Q: A single histidine stands out among the charged and aliphatic side chains of this site. What protein is it on?

A: The target is RidA, an enamine deaminase that clears reactive enamine intermediates.

Q: Here is the target's sequence: MTAKRTLVSSGSDFESTVGYSRAVRIGAHVAVAGTTGNGPTGDIAAQTRDALRRIEIALHEAGATLADVIRTRIFVTDISRWREVGAVHAEVFGDIRPVATMVEVAALIAPELMVEIEADAYVAS

And here is the starting 66-residue minibinder: RRSLPSIVAIYVYERNNPERMEEAKEDLKEYQREGMSIDDLAEELAKQYVLISKEEFKEMIEDILQ

Backbone model:
């Protein structure tokens, strides 16, 4: 039996041009695409918070919530600032406690972006 | 009319698309026709989201309806 594949789209031309979805759900599994956030220039915590806000929106569109998140992966341009990112992550996920990765990358899609986050969720029952 | 979460997603990801924003506006007007005030809509959304406040939803809804 093949589980239904549900694509969550923002409707942007970029998604169709590159061939990706904001989120994909198959059965209980939801994957949320790498997501950046808006915030004042240099404010990595604000960017982190906004990225997580956008992830929450995508999760809801796929029928999941933040409580269903089992894994986060966090890509930053300056790992020395991990505590600022980690503080926001703890505020959001302190009781949910997904497995997590944070690594430094050479660049994100635009130079003002300092953080990008992807998430996996599993909807039990 | 779309669900409230879907309307929120249009505003967040597609607010620069006039056609999609008009669709979101039409959907919200339908909820209002069903008897939900802007305050009612924002309250309902705030119950479902952790990271977005009722006040933020009110601003979003007002901006869509503008």
């Amino acid at each position: 039996m093949t589980a239904k594949r549900t694509l969550v789209s923002s409707g942007s031309d970029f998604e169709s041009t590159v061939g990706y979805s904001r989120a994909v759900r198959i059965g209980a599994h939801v994957a949320v695409a790498g997501t950046t956030g808006n915030g004042p220039t240099g404010d990595i915590a604000a960017q982190t918070r906004d990225a997580l806000r956008r992830i929450e929106i995508a999760l809801h569109e796929a029928g999941a919530t933040l409580a269903d998140v089992i894994r986060t992966r966090i890509f930053v341009t300056d790992i020395s600032r991990w505590r600022e990112v980690g503080a926001v992550h703890a505020e959001v996920f302190g009781d949910i406690r997904p497995v997590a990765t944070m690594v430094e990358v050479a660049a994100l899609i635009a130079p003002e972006l300092m953080v990008e986050i992807e998430a996996d969720a599993y909807v039990a029952s | 009319r779309r669900s409230l979460p879907s309307i929120v997603a249009i505003y967040v990801y597609e607010r620069n698309n006039p056609e999609r924003m008009e669709e979101a506006k039409e959907d919200l007007k339908e909820y209002q026709r069903e008897g939900m005030s802007i305050d009612d809509l924002a309250e309902e959304l705030a119950k479902q989201y952790v990271l977005i406040s009722k006040e933020e939803f009110k601003e979003m809804i007002e901006d869509i309806l503008q």

A: All structures and effects here come from computation, not experiment. The starting binder has no reliably predicted placement on the target.

Q: Give a verdict on the binder substitution Val50 to Lys: tighter, looser, or the same?

A: Tighter, as predicted, so this becomes the current lead. The binder now settles into place, with Lys50, in a loop, lying against target Leu66 and Val92. It hydrogen-bonds to Val92's backbone and, through its own backbone, to target Glu56.

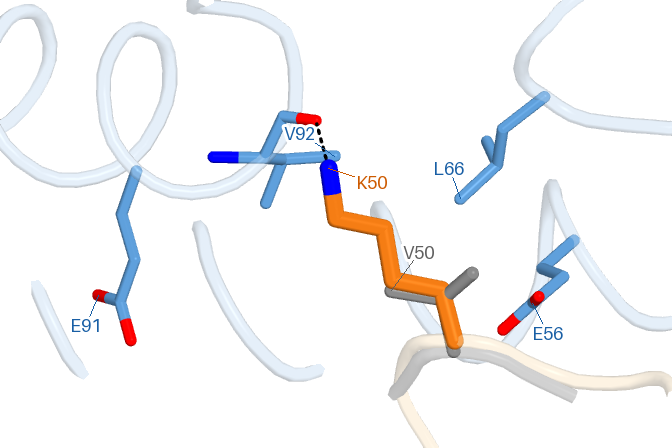
Val50 to Lys, with the old side chain gray, the new one orange, and target Glu56, Leu66 and Val92 blue. Throughout, dashed lines are the polar contacts of just the one model drawn; only those that persist from model to model count as bonds in the text.

Q: What does Leu51 to Tyr do to binding?

A: It greatly weakens predicted binding. Leu51 nestles among target Leu52, Arg53, Glu56, Leu66 and Val92, whereas tyrosine leaves no dependable pose. Its ring is probably too bulky.

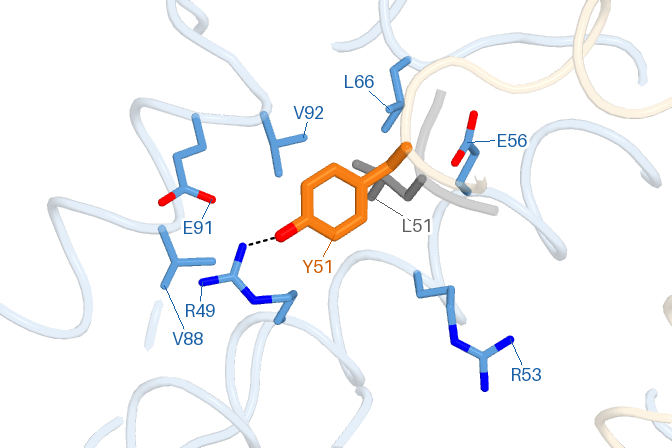
Leu51 to Tyr beside target Arg53, Glu56, Leu66 and Val92.

Q: Does Leu51 to Trp hurt?

A: Yes, modelled binding suffers badly, and the placement again becomes uncertain. That hollow seems to suit a branched aliphatic chain better than a broad ring, so Leu51 stays.

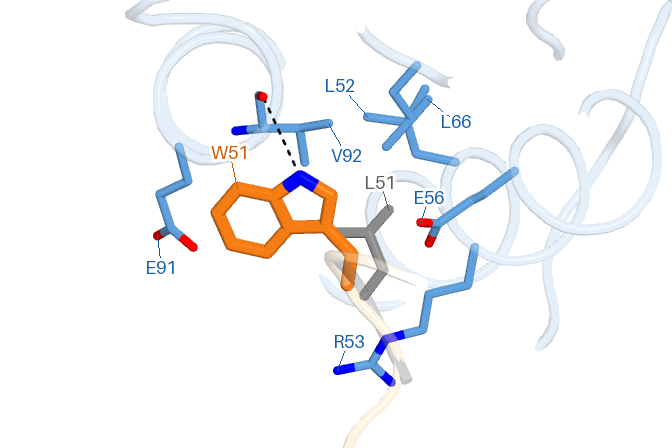
Leu51 to Trp beside target Leu52, Leu66 and Val92.

Q: Rate Tyr13 to Phe, with the binder's Glu56 to Gln, as positive, negative, or null for affinity.

A: Positive in the prediction, and both carry forward. Without its hydroxyl, the ring in the first helix loses a hydrogen bond to target Arg54's backbone but adds Ile57 and Ala58 to its contacts with Ser10, Arg22 and Arg54. Binder Gln56 gives up a salt bridge to target Arg53, which binder Ile52 now touches. This step alone cannot divide the credit.

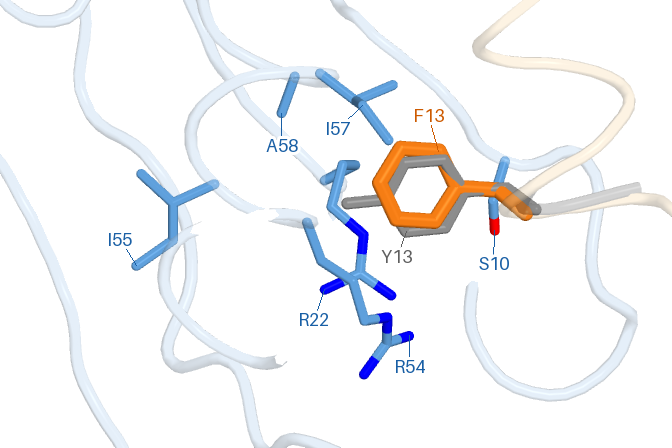
Tyr13 to Phe among target Ser10, Arg22, Arg54, Ile57 and Ala58.

Q: So if I return Phe13 to Tyr, does binding go down?

A: Yes, predicted binding drops, so Phe13 stays. The hydrogen bond to target Arg54 returns and contact with Ala58 goes, suggesting that the hydroxyl costs more than its bond repays.

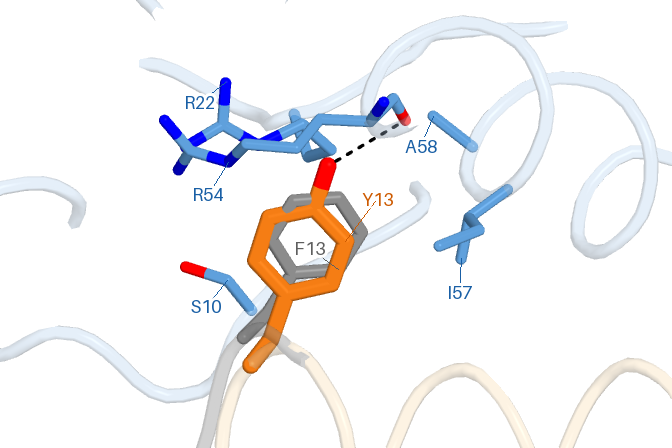
Phe13 to Tyr near target Arg22, Arg54 and Ala58.

Q: Ser6 to Gln with Lys50 to Ser: tighter, looser, or the same?

A: Looser, as modelled. Ser50 adds a hydrogen bond to target Glu56 but no longer reaches Leu66 or Val92. Gln6 loses a faint touch on target Glu61, and binder Pro5 leaves the site's histidine, His60. Either substitution could be responsible.

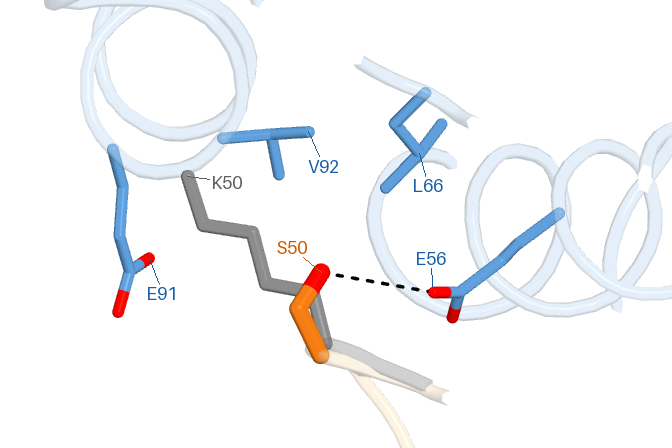
Lys50 to Ser near target Glu56, Leu66 and Val92.

Q: What do Tyr49 to Lys and Leu51 to Gly do together?

A: They sharply weaken predicted binding, leaving no trustworthy pose. Tyr49 had rested on target Glu56, Ile57 and His60, and glycine has no side chain to fill Leu51's hollow. The loop presumably loses much of its hydrophobic grip.

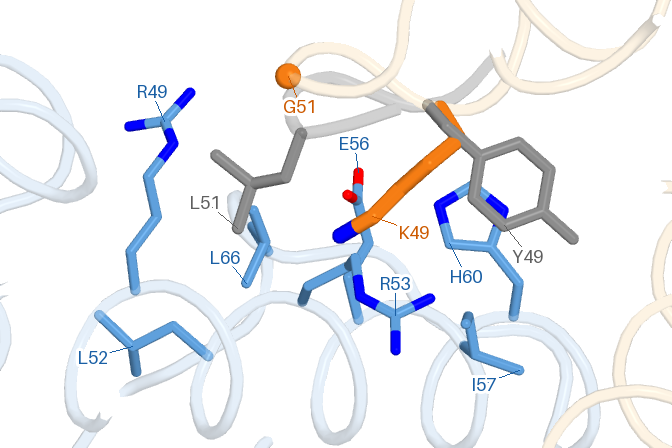
Tyr49 to Lys and Leu51 to Gly, overlaid on the earlier pose, with target Leu52, Glu56, Ile57 and His60.

Q: Does Tyr49 to Phe hurt?

A: No, it helps in the prediction and joins the current lead. The ring keeps the same target neighbours, so its hydroxyl looks dispensable. Elsewhere, binder Ser6 gains hydrogen bonds to target Glu61 and binder Val12 meets target Arg54, while binder Val8 and Lys50 stop leaning on target Ile57 and Val92, respectively. No single contact clearly explains the gain.

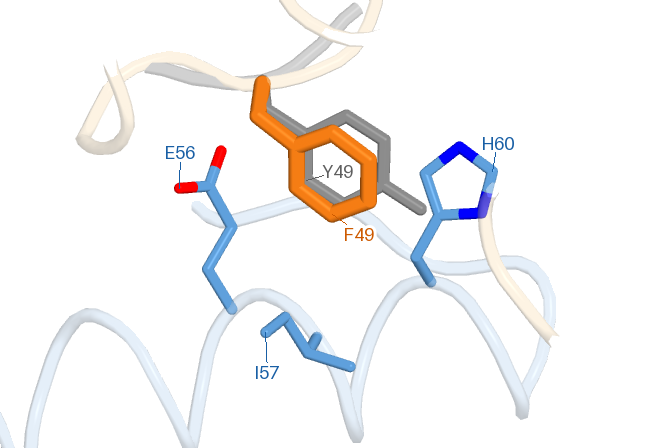
Tyr49 to Phe against target Glu56, Ile57 and His60.

Q: How would you rate Ser6 to Tyr with Gln48 to Tyr?

A: Negative for expected affinity. Tyr6 only grazes the target, forfeiting serine's hydrogen bonds to Glu61. In the third helix, Tyr48 replaces a hydrogen bond to target His60 with packing. Losing these polar contacts may outweigh new ones at target Ser10 and Ser12.

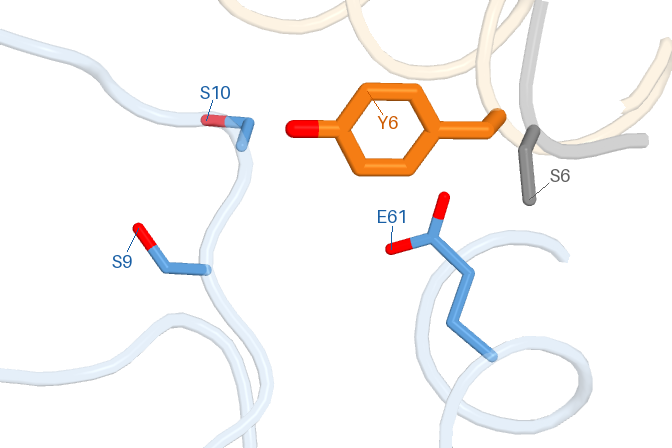
Ser6 to Tyr near target Ser9, Ser10 and Glu61.

Q: If I introduce Ala9 to Leu, does binding go down?

A: No, predicted binding holds steady, and the current lead stands. Leucine trades alanine's contact with target Glu61 for Ser10 and Ile57, while binder Phe13 moves from target Ile57 to Thr35. Gains and losses apparently cancel.

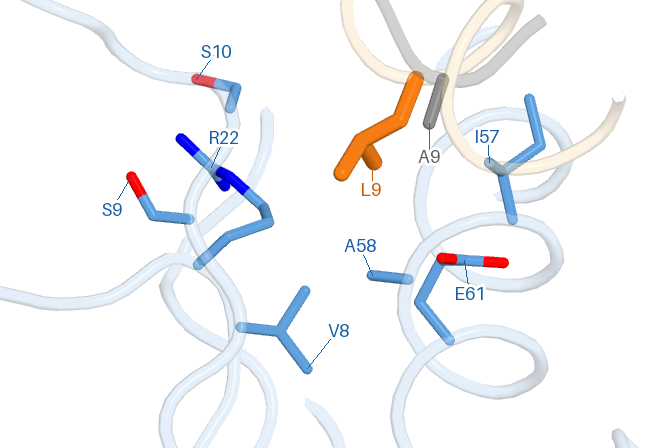
Ala9 to Leu among target Ser10, Ile57 and Glu61.

Q: Your verdict on Pro5 to Thr?

A: About the same computed binding, so Pro5 remains. Either side chain rests on target His60, a contact that seems not to require proline's ring.

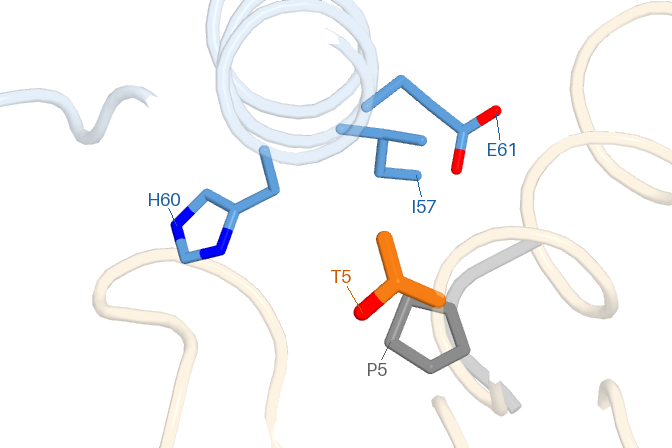
Pro5 to Thr beside target His60.

Q: What does Ala9 to Leu do alongside Glu14 to Asn?

A: The pair strengthens predicted binding and is kept. Leu9 touches target Ser10, Ile57 and Glu61. Where Glu14 simply lay against target Ser10 and Gly11, Asn14 hydrogen-bonds to Ser10's backbone. Since Leu9 alone is neutral, Asn14 probably matters, by itself or in partnership.

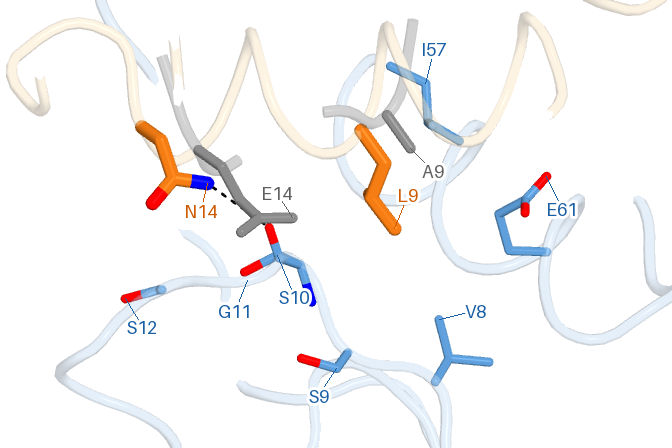
Ala9 to Leu and Glu14 to Asn with target Ser10, Gly11, Ile57 and Glu61.

Q: Does Arg20 to Lys hurt?

A: No, modelled binding is essentially unchanged, and Arg20 stays. From the second helix, lysine keeps the hydrogen bond to target Gly11's backbone but drops the salt bridge with Asp13, which appears to contribute little.

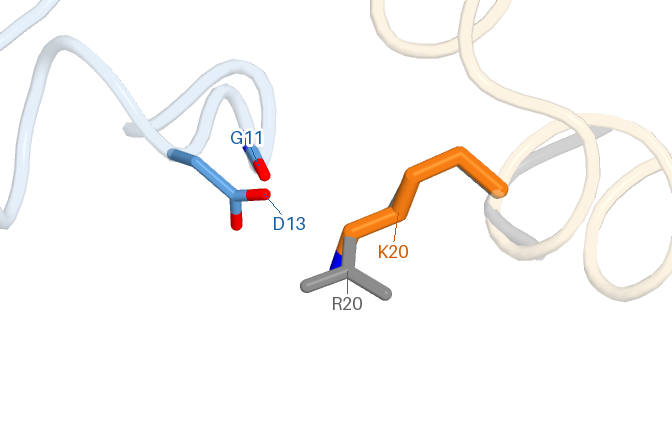
Arg20 to Lys near target Gly11 and Asp13.

Q: Rate Leu9 to Gln with Asn17 to Asp.

A: Negative, the prediction says. Gln9 hydrogen-bonds to target Ser9's backbone, but loses Glu61 and brings a polar group near Ile57. Asp17 puts negative charge close to target Asp13, which asparagine merely brushed. Either mismatch could contribute.

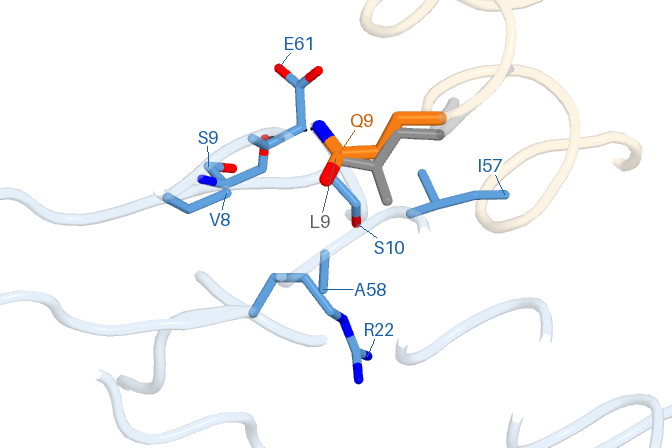
Leu9 to Gln among target Ser9, Ser10, Ile57 and Glu61.

Q: If I change Asn14 to Phe, does binding fall?

A: Yes, predicted binding falls steeply. The ring spreads over target Ser10, Gly11 and Ser12 but cannot replace the amide's hydrogen bond. Binder Val12 also loses its backbone bond to target Arg54, and binder Phe13 leaves target Thr35. This target loop seems to prefer a compact polar partner.

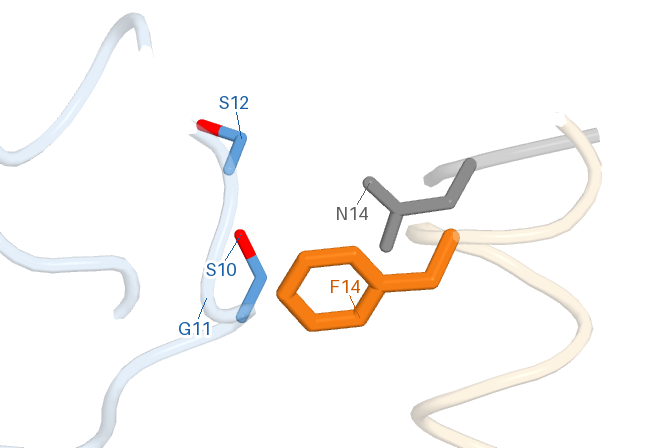
Asn14 to Phe along target Ser10, Gly11 and Ser12.

Q: Phe13 to Leu with Phe49 to Asp: tighter, looser, or the same?

A: Far looser by prediction, with no credible placement. Both rings disappear, and Asp49 would bring negative charge toward target Glu56 and hydrophobic Ile57. Their separate costs are unknown.

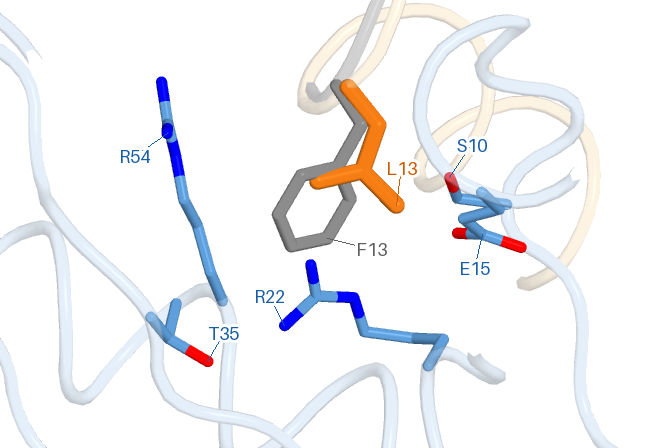
Phe13 to Leu, overlaid on the earlier pose, with target Ser10, Arg22, Thr35 and Arg54.

Q: What do Phe13 to Tyr and Lys50 to Trp do?

A: They weaken computed binding. Tyr13 gains a hydrogen bond to target Arg22 but loses Thr35, while Trp50 only repeats lysine's contacts with target Glu56 and Leu66. This fits tyrosine's earlier penalty, though tryptophan may share the blame.

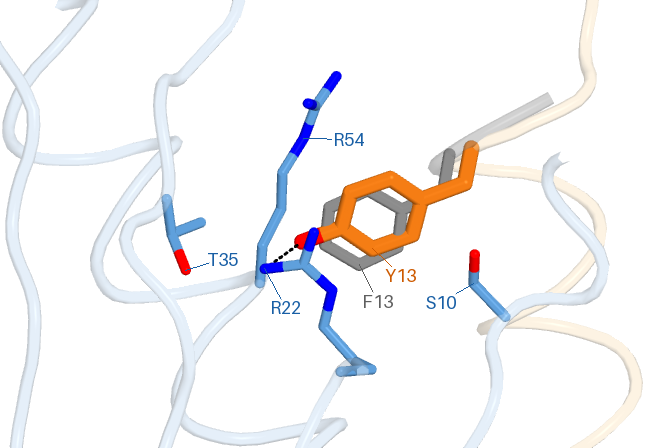
Phe13 to Tyr near target Arg22, Thr35 and Arg54.

Q: Does Arg15 to Lys with Gln56 to Glu hurt?

A: No, predicted binding barely moves, and neither is adopted. Either residue at binder position 15 only skims target Asn38. Binder Glu56 restores the salt bridge to target Arg53 without evident benefit, perhaps because water competes for those charges.

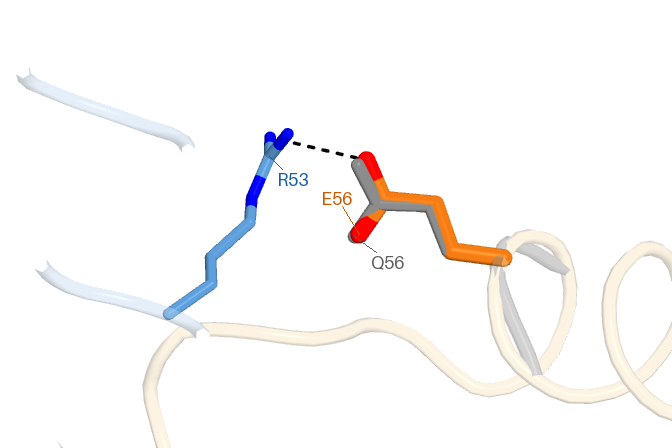
Gln56 to Glu facing target Arg53.

Q: Rate Leu9 to Pro with Phe13 to Arg.

A: Strongly negative for predicted affinity, and the binder shifts. Arg13 abandons the ring's site beside target Arg22 and Arg54 for a salt bridge with Glu61. Pro9 touches only Glu61 and may distort the first helix, whose Pro5 and Val12 lose target His60 and Arg54.

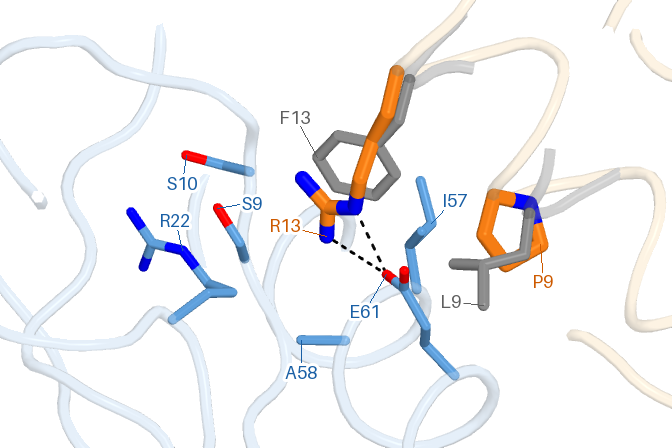
Leu9 to Pro and Phe13 to Arg, with the old binder overlaid on the new pose, near target Ser9, Ser10 and Glu61.

Q: Which design comes out best overall?

A: The one carrying Leu9, Phe13, Asn14, Phe49, Lys50 and Gln56. It has a confidently modelled interface and is predicted to bind far better than the start.

Its sequence is: RRSLPSIVLIYVFNRNNPERMEEAKEDLKEYQREGMSIDDLAEELAKQFKLISKEQFKEMIEDILQ

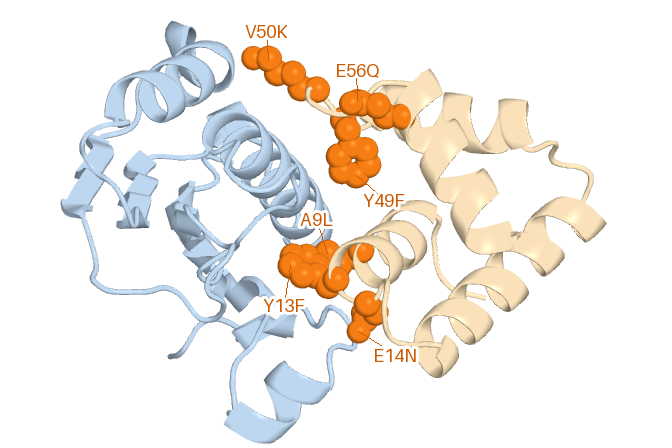
The final complex, with the target pale blue, the binder pale orange, and side chains that differ from the start as orange spheres.

Q: What does this target want from a binder?

A: The predictions favor two largely hydrophobic anchors. One is a binder loop, with Phe49 on target Ile57 and His60, Leu51 among target Leu52, Leu66 and Val92, and a long Lys50 between them, backed by backbone hydrogen bonds to target Glu56. The other is the first helix, with a hydroxyl-free Phe13 beside target Arg22 and Arg54. It is supported by nonpolar Leu9 together with a small amide, Asn14, that bonds to target Ser10's backbone.

The predictions disfavor aromatic rings at binder positions 14 and 51, and tyrosine at 13 or 49. Charge at 13 or 49 and proline at 9 also look risky, although that evidence comes from paired substitutions. Salt bridges to target Asp13 and Arg53 appear to matter less than well-fitted packing and hydrogen bonds involving the backbone.